User: The target is a bacterial four helix bundle protein, possibly one domain of it: MDALENLDVWKRSCRLSVELYKLLSDCREFGFRDQVTRSALSVPSNIAEGYERDSSKEFSRFLKIAKGSCGELRTQLYIGTEAGFIEKAKALQMIQEAAEISRMLQGLIKRYGSFNHQN
The starting design is a 64-residue minibinder: MTKEQREELKKKLDALDPNAPDFEEKLEELIDEYAKYSGVDLKPIFPYFPPKIFAPFLKVLLDQ

Predicted starting complex, target first:
């Protein structure tokens, strides 16, 4: 398997996490900011941990955890937008990126997952 | 942060030995250098990664 820094889904999740960190730097809703930052960073962290386990089964398991964090992040961003905590146009861009990352994670899960024994 | 600053920081990052006992300390110095040039302090998010994973993470940010 290529080096972690060549994995597109990991790189995109890294960039998304930092973009959200920067977007929320002026957010005074500290509990919300902490939750979004934690959910966002969980995505690349779990991808990396699964990658380091050097096992297709473990990689798939950690990819599923990362995908769950994407869902949590998307939900938090929707709520934050409706509550007026985040500027809507930027939040929708981040939600769309998280959705694309989730789709990429699902593809990898199928590739490495135990229930993909159809091959 | 200028293109030259990004490339110099990438060079310093690539020069780090992940197995050296001072790897984490040197990486934190590069986080400080990143904050100096970019205005973004990454120390609050550094604990979310093992140091050997944070180095490639930082490299991704420098490729922009």
């Amino acid at each position: 398997m290529d080096a972690l820094e060549n994995l597109d889904v990991w790189k995109r999740s890294c960039r998304l996490s930092v973009e959200l960190y920067k977007l929320l730097s002026d957010c005074r809703e500290f509990g919300f900011r902490d939750q979004v930052t934690r959910s966002a960073l969980s995505v690349p962290s779990n991808i990396a941990e699964g990658y380091e386990r050097d096992s297709s089964k473990e990689f798939s398991r950690f990819l599923k955890i990362a995908k769950g964090s994407c869902g949590e992040l998307r939900t938090q961003l929707y709520i934050g937008t409706e509550a007026g905590f985040i500027e809507k146009a930027k939040a929708l861009q981040m939600i769309q990126e998280a959705a694309e990352i989730s789709r990429m994670l699902q593809g990898l899960i199928k590739r490495y997952g135990s229930f993909n024994h159809q091959n | 942060m200028t293109k030259e600053q990004r490339e110099e920081l990438k060079k310093k990052l690539d020069a780090l030995d992940p197995n050296a006992p001072d790897f984490e300390e040197k990486l934190e110095e590069l986080i400080d250098e990143y904050a100096k040039y970019s205005g973004v302090d990454l120390k609050p998010i550094f604990p979310y990664f093992p140091p050997k994973i944070f180095a490639p993470f930082l490299k991704v940010l420098l490729d922009q």
How does it sit on the target?

Reply: The structures and outcomes here all come from computation, and none has been checked by experiment. Binder loop residue V40 rests against target Y21 and K22, while its neighbour D41 makes a backbone hydrogen bond to Y21. In binder helix 3, I45 meets target Y21 and L41, and Y48 lies against target R38 and L41, with a backbone hydrogen bond to target S45. F49, in the next loop, covers target L41, P44 and S45.

Along binder helix 4, K52 forms a salt bridge with target E52, and I53 touches target L4, A48 and E52. Binder P56, F57 and V60 gather around target W10. Beyond them, L61 meets target V18 and the terminal Q64 meets target R15.

User: What does Y48L+F57L do?

Reply: It ranks lower than the start, which remains the incumbent. Both rings become smaller leucines, including F57, which spans target W10, C14 and V18. The variant cannot be placed reliably, so lost aromatic surface is only a possible cause.

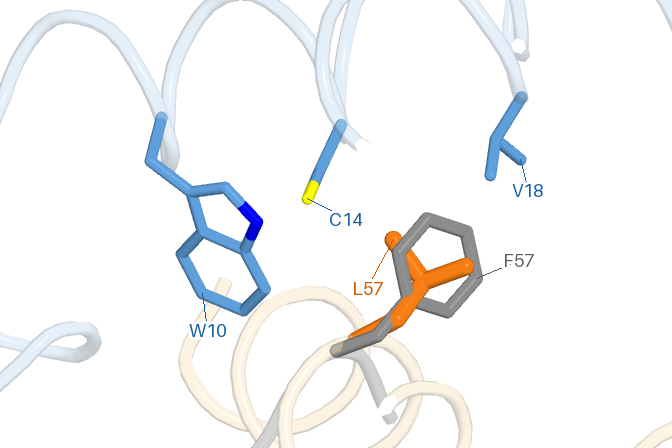
F57L beside target W10, C14 and V18, with the old side chain gray, the new one orange and target residues blue. Dashes in these pictures mark polar contacts in a single prediction; the discussion ignores those that don't recur across predictions.

User: And V40A+F57L?

Reply: Predicted affinity decreases. Alanine offers target Y21 and K22 less surface than valine, but the modelled arrangement is too uncertain to show new contacts. F57L is common to both variants so far, though neither isolates it.

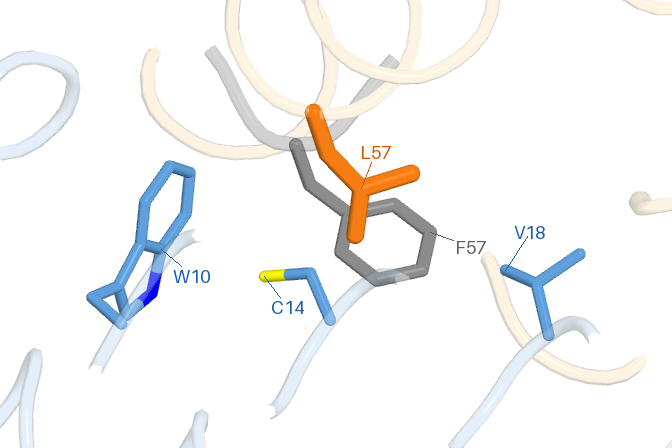
F57L with target W10, C14 and V18.

User: What about I45L?

Reply: This variant ranks higher and becomes the incumbent. Leucine touches the same target residues as isoleucine, Y21 and L41, so the contacts do not explain the gain. Branching farther from the backbone may suit helix 3 or fit this patch more comfortably.

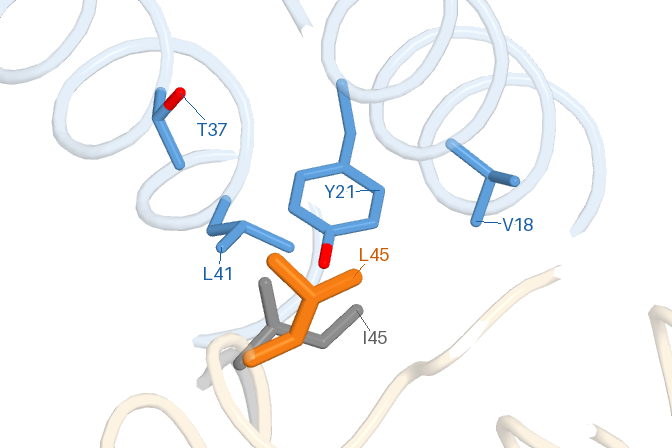
I45L among target V18, Y21, T37 and L41.

User: How does Y48Q+K59Y fare?

Reply: It is predicted to bind worse than the incumbent. Q48 keeps target L41 but no longer reaches R38. In helix 4, K59 has a salt bridge to target E5, which tyrosine replaces with simple contact. Either loss could matter.

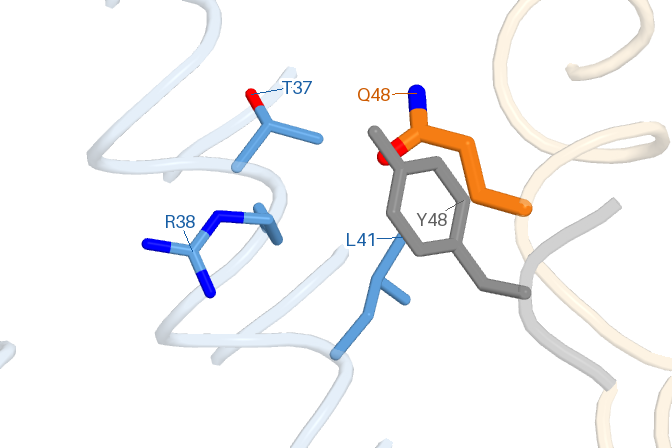
Y48Q near target T37, R38 and L41.

User: What happens with F57P+L61I?

Reply: The variant ranks far lower and has no dependable placement. In the incumbent, both residues touch target V18, and F57 also covers target W10 and C14. Proline removes the ring and may distort helix 4, since it cannot donate a backbone hydrogen bond. The share due to L61I is unknown.

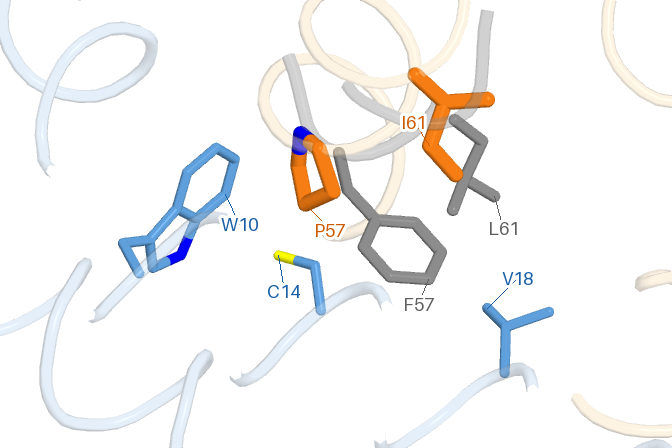
F57P+L61I laid onto the earlier design's pose, with target W10, C14 and V18.

User: And E33M+P56L?

Reply: Predicted affinity increases greatly, making this the incumbent. L56 keeps proline's contacts with target E5 and W10 and adds target L4, although binder K52 loses its salt bridge to target E52. Position 33, in helix 2, has no lasting target contact before or after. Wider hydrophobic coverage by leucine is a plausible cause, but the two changes arrive together.

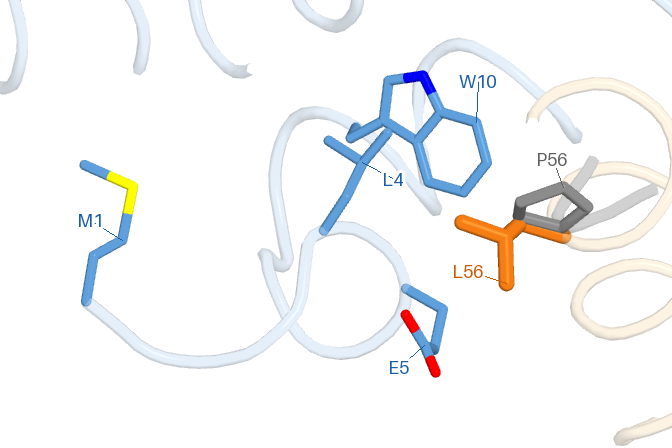
P56L beside target M1, L4, E5 and W10.

User: What does L45I do here?

Reply: It ranks lower, so L45 stays. Both side chains again meet target Y21 and L41. The preference for leucine now holds in two backgrounds, suggesting that shape matters even at equal size.

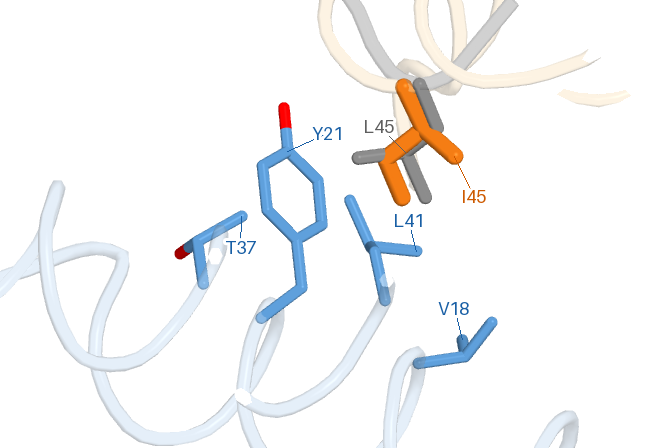
L45I among target V18, Y21, T37 and L41.

User: What about D14A+P50T?

Reply: The pair is predicted to bind better, and both changes join the incumbent. Neither position 14 in helix 1 nor position 50 in a loop consistently touches the target, before or after. Elsewhere, binder I53 regains the contact with target A48 seen at the start. The altered loop might help helix 4 settle, but the cause is unclear.

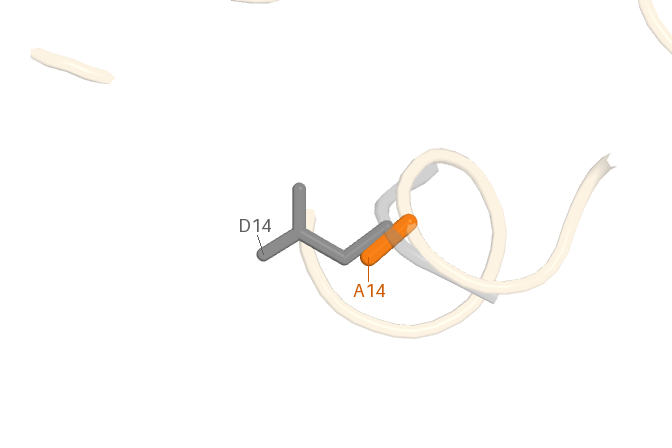
D14A, with no target residue near enough to draw.

User: How does Y48I+V60H compare?

Reply: It ranks far below the incumbent, and its position on the target is uncertain. Isoleucine removes the ring lying against target R38 and L41. Histidine puts a larger, more polar group where valine fits among target W10, K11 and R15. Either could disrupt the interface.

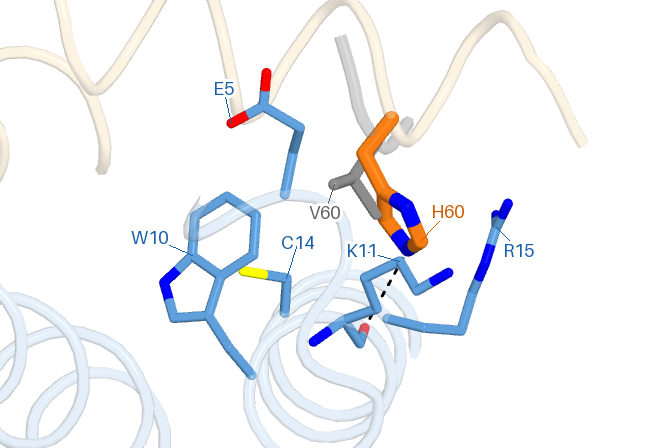
V60H with target E5, W10, K11, C14 and R15.

User: And I53W?

Reply: Predicted affinity decreases. Tryptophan keeps target A48 and E52, trades L4 for W10 and Y51, and hydrogen bonds to E52. Meanwhile, binder F49 loses target S45 and binder L56 loses target L4. The bulky ring seems to make its contacts at its neighbours' expense.

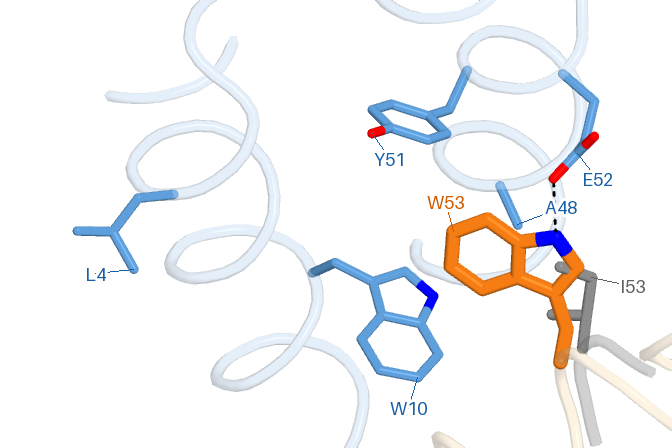
I53W among target L4, W10, A48, Y51 and E52.

User: What does V60A do?

Reply: This variant is predicted to bind far worse. Where valine nestles against target W10, K11 and R15, alanine only grazes K11 and C14. Binder F57 also loses target W10, which suggests that valine both fills its own space and supports the packing next door.

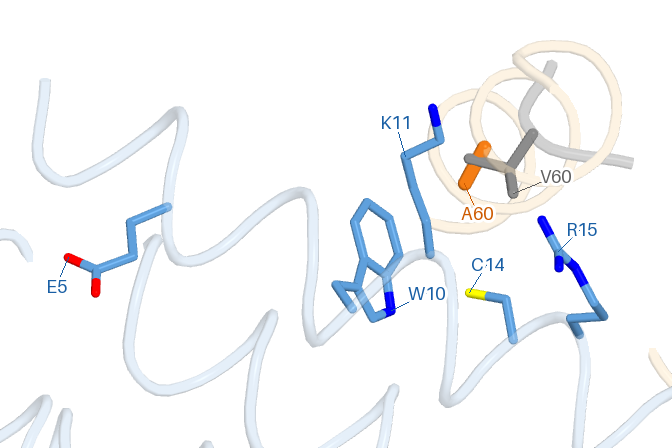
V60A with target E5, W10, K11, C14 and R15.

User: And V40I?

Reply: It ranks about level, and the incumbent keeps V40. Either residue rests against target Y21 and K22, so the extra carbon apparently finds little to do in this loop.

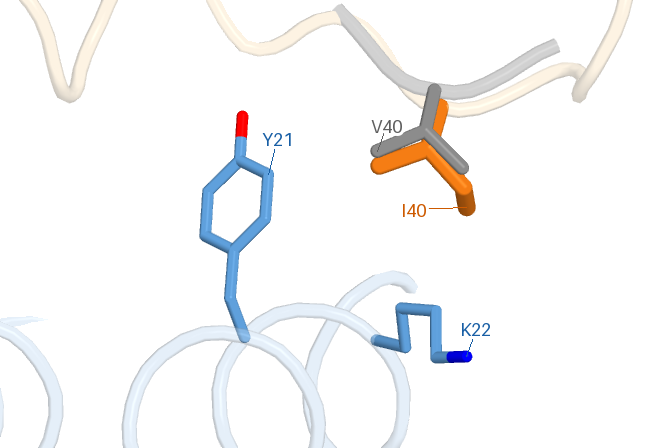
V40I beside target Y21 and K22.

User: What happens with L45V+F49Y?

Reply: Predicted affinity decreases sharply. V45 still meets target Y21 and L41, but Y49 loses L41 while keeping target P44 and S45. Binder Y48 loses target R38 and its hydrogen bond to S45, and binder I53 loses target A48. The shorter valine, the added hydroxyl or both may shift this stretch of the binder.

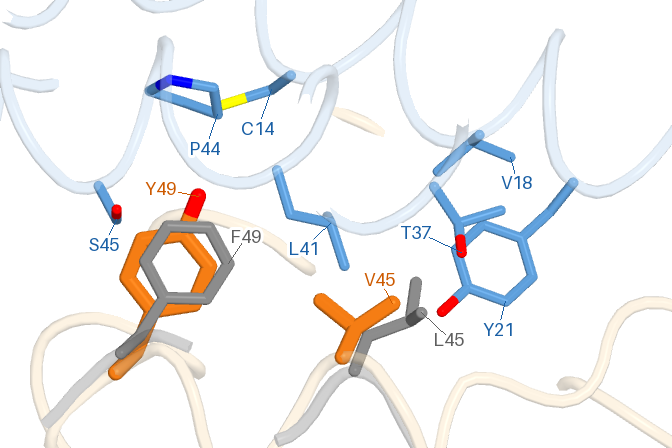
L45V+F49Y with target residues including Y21, L41, P44 and S45.

User: What about L45Y?

Reply: It ranks far lower. Tyrosine reaches target V18 as well as Y21 and L41, and binder Y48 gains contact with target S45. However, binder Y48, F49 and I53 part from target R38, L41 and A48, respectively. The ring is probably too large to fit without displacing them.

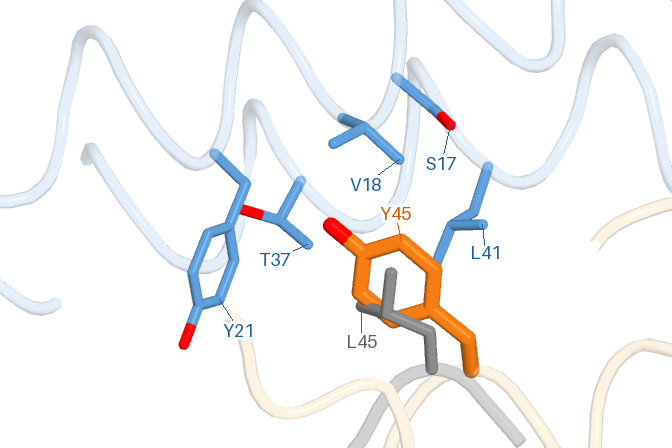
L45Y among target S17, V18, Y21, T37 and L41.

User: And Y48K?

Reply: The variant is predicted to bind much worse. Lysine retains target L41 but loses both the R38 contact and the backbone hydrogen bond to S45. A flat ring can lie along an arginine, whereas a flexible, positively charged chain may be repelled by it. Neutral glutamine also loses R38, so the missing ring is probably part of the explanation.

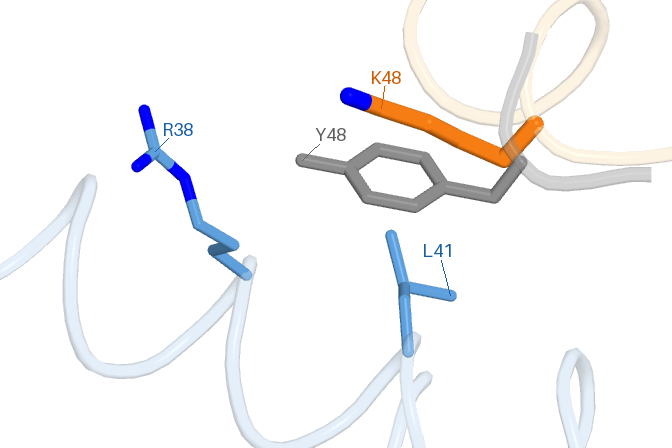
Y48K beside target R38 and L41.

User: How does L56E+F57M fare?

Reply: There is a large decrease in predicted affinity. E56 still touches target W10, but loses L4 and brings a negative charge close to target E5. M57 keeps target W10 and C14 without reaching V18. Repulsion and reduced hydrophobic coverage may both contribute.

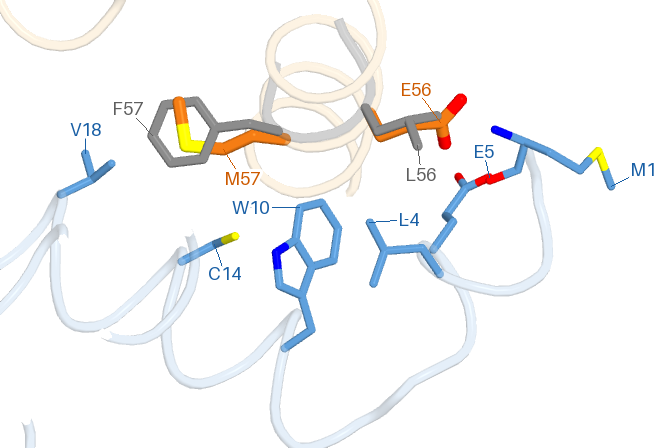
L56E+F57M with target M1, L4, E5, W10, C14 and V18.

User: What about L56R+V60S?

Reply: It ranks far lower. R56 preserves leucine's contacts and adds salt bridges to target E5 and E52. S60, though, keeps only target W10, losing K11 and R15, while binder F49 loses target P44 and binder F57 loses W10. The resemblance to V60A points toward the small serine, without clearing arginine.

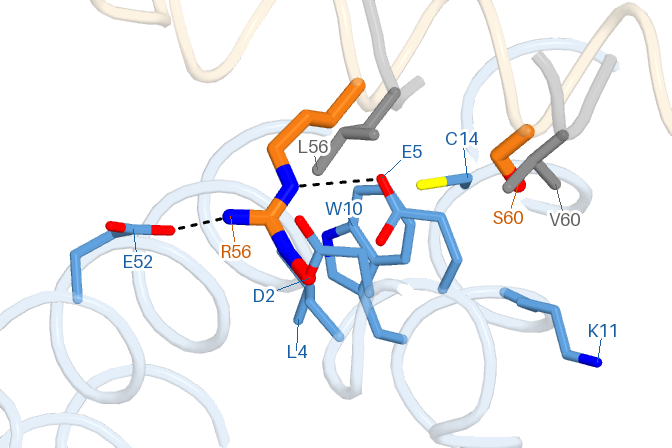
L56R+V60S with target residues including L4, E5, W10, K11 and E52.

User: And Q64E?

Reply: Predicted affinity is essentially unchanged, so Q64 stays. Glutamate keeps the contact with target R15 and forms a salt bridge to it, but also approaches the negative target E19. Attraction and repulsion may cancel, or an exposed terminal charge may count for little.

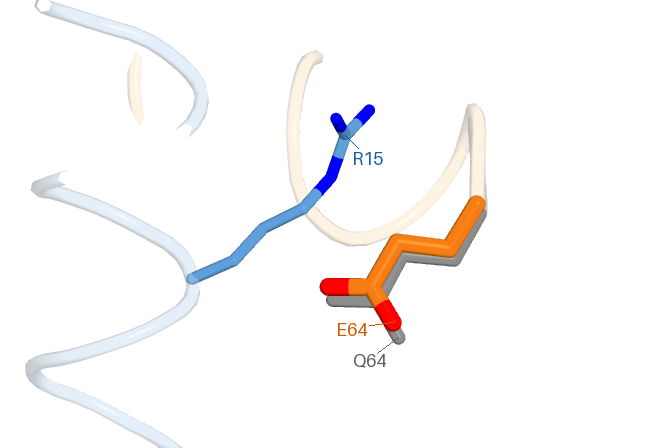
Q64E beside target R15.

User: What does Y48F+L56P do?

Reply: It is predicted to bind far worse. F48 retains tyrosine's contacts with target R38 and L41 and the backbone hydrogen bond to S45. P56 keeps target E5 and W10 but loses L4. This mirrors E33M+P56L and makes position 56 the likelier cause, although a role for the tyrosine hydroxyl remains possible.

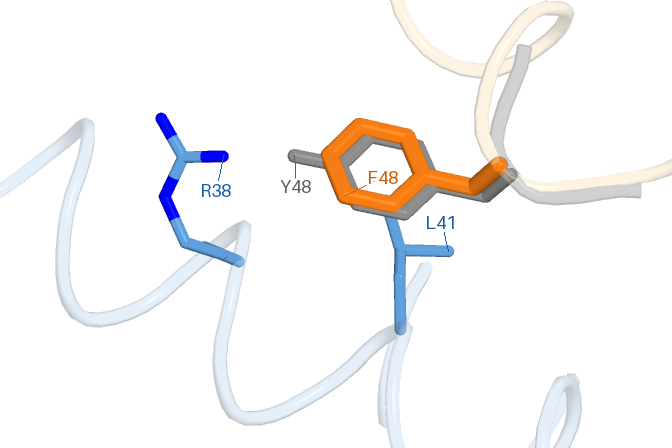
Y48F beside target R38 and L41.

User: Which design ranks highest overall?

Reply: The incumbent carrying D14A+E33M+I45L+P50T+P56L ranks far higher than the start, and its interface is predicted with confidence. Its sequence is: MTKEQREELKKKLAALDPNAPDFEEKLEELIDMYAKYSGVDLKPLFPYFTPKIFALFLKVLLDQ

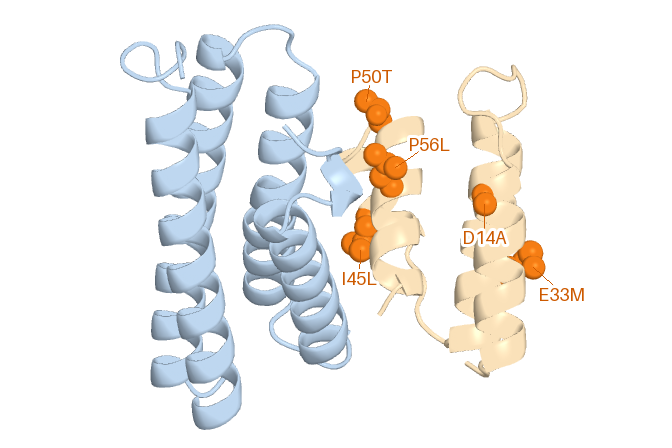
The whole final complex, with the target pale blue, the binder pale orange and side chains that differ from the start as orange spheres.

User: What does this target want from a binder?

Reply: The predictions favor well-fitted hydrophobic side chains over two patches. Around target L4, W10, C14 and V18, they favor isoleucine at binder position 53, leucine at 56, phenylalanine at 57 and valine at 60. Single changes support I53 and V60, while the case for L56 and F57 rests on paired ones.

Around target Y21, R38, L41 and S45, they favor leucine at binder position 45, an aromatic ring such as tyrosine at 48 and, less certainly, phenylalanine at 49. Binder positions 40 and 64 tolerate the conservative changes tried. Binder A14, M33 and T50 are carried along without steady contacts, and their separate effects are unknown.

The predictions argue against shrinking position 60, putting large rings at 45 or 53, or replacing the ring at 48. Variants with proline at 56 or 57, or a like charge beside target E5 or R38, also rank far lower. New salt bridges and hydrogen bonds bring no predicted gain here when the surrounding packing is lost.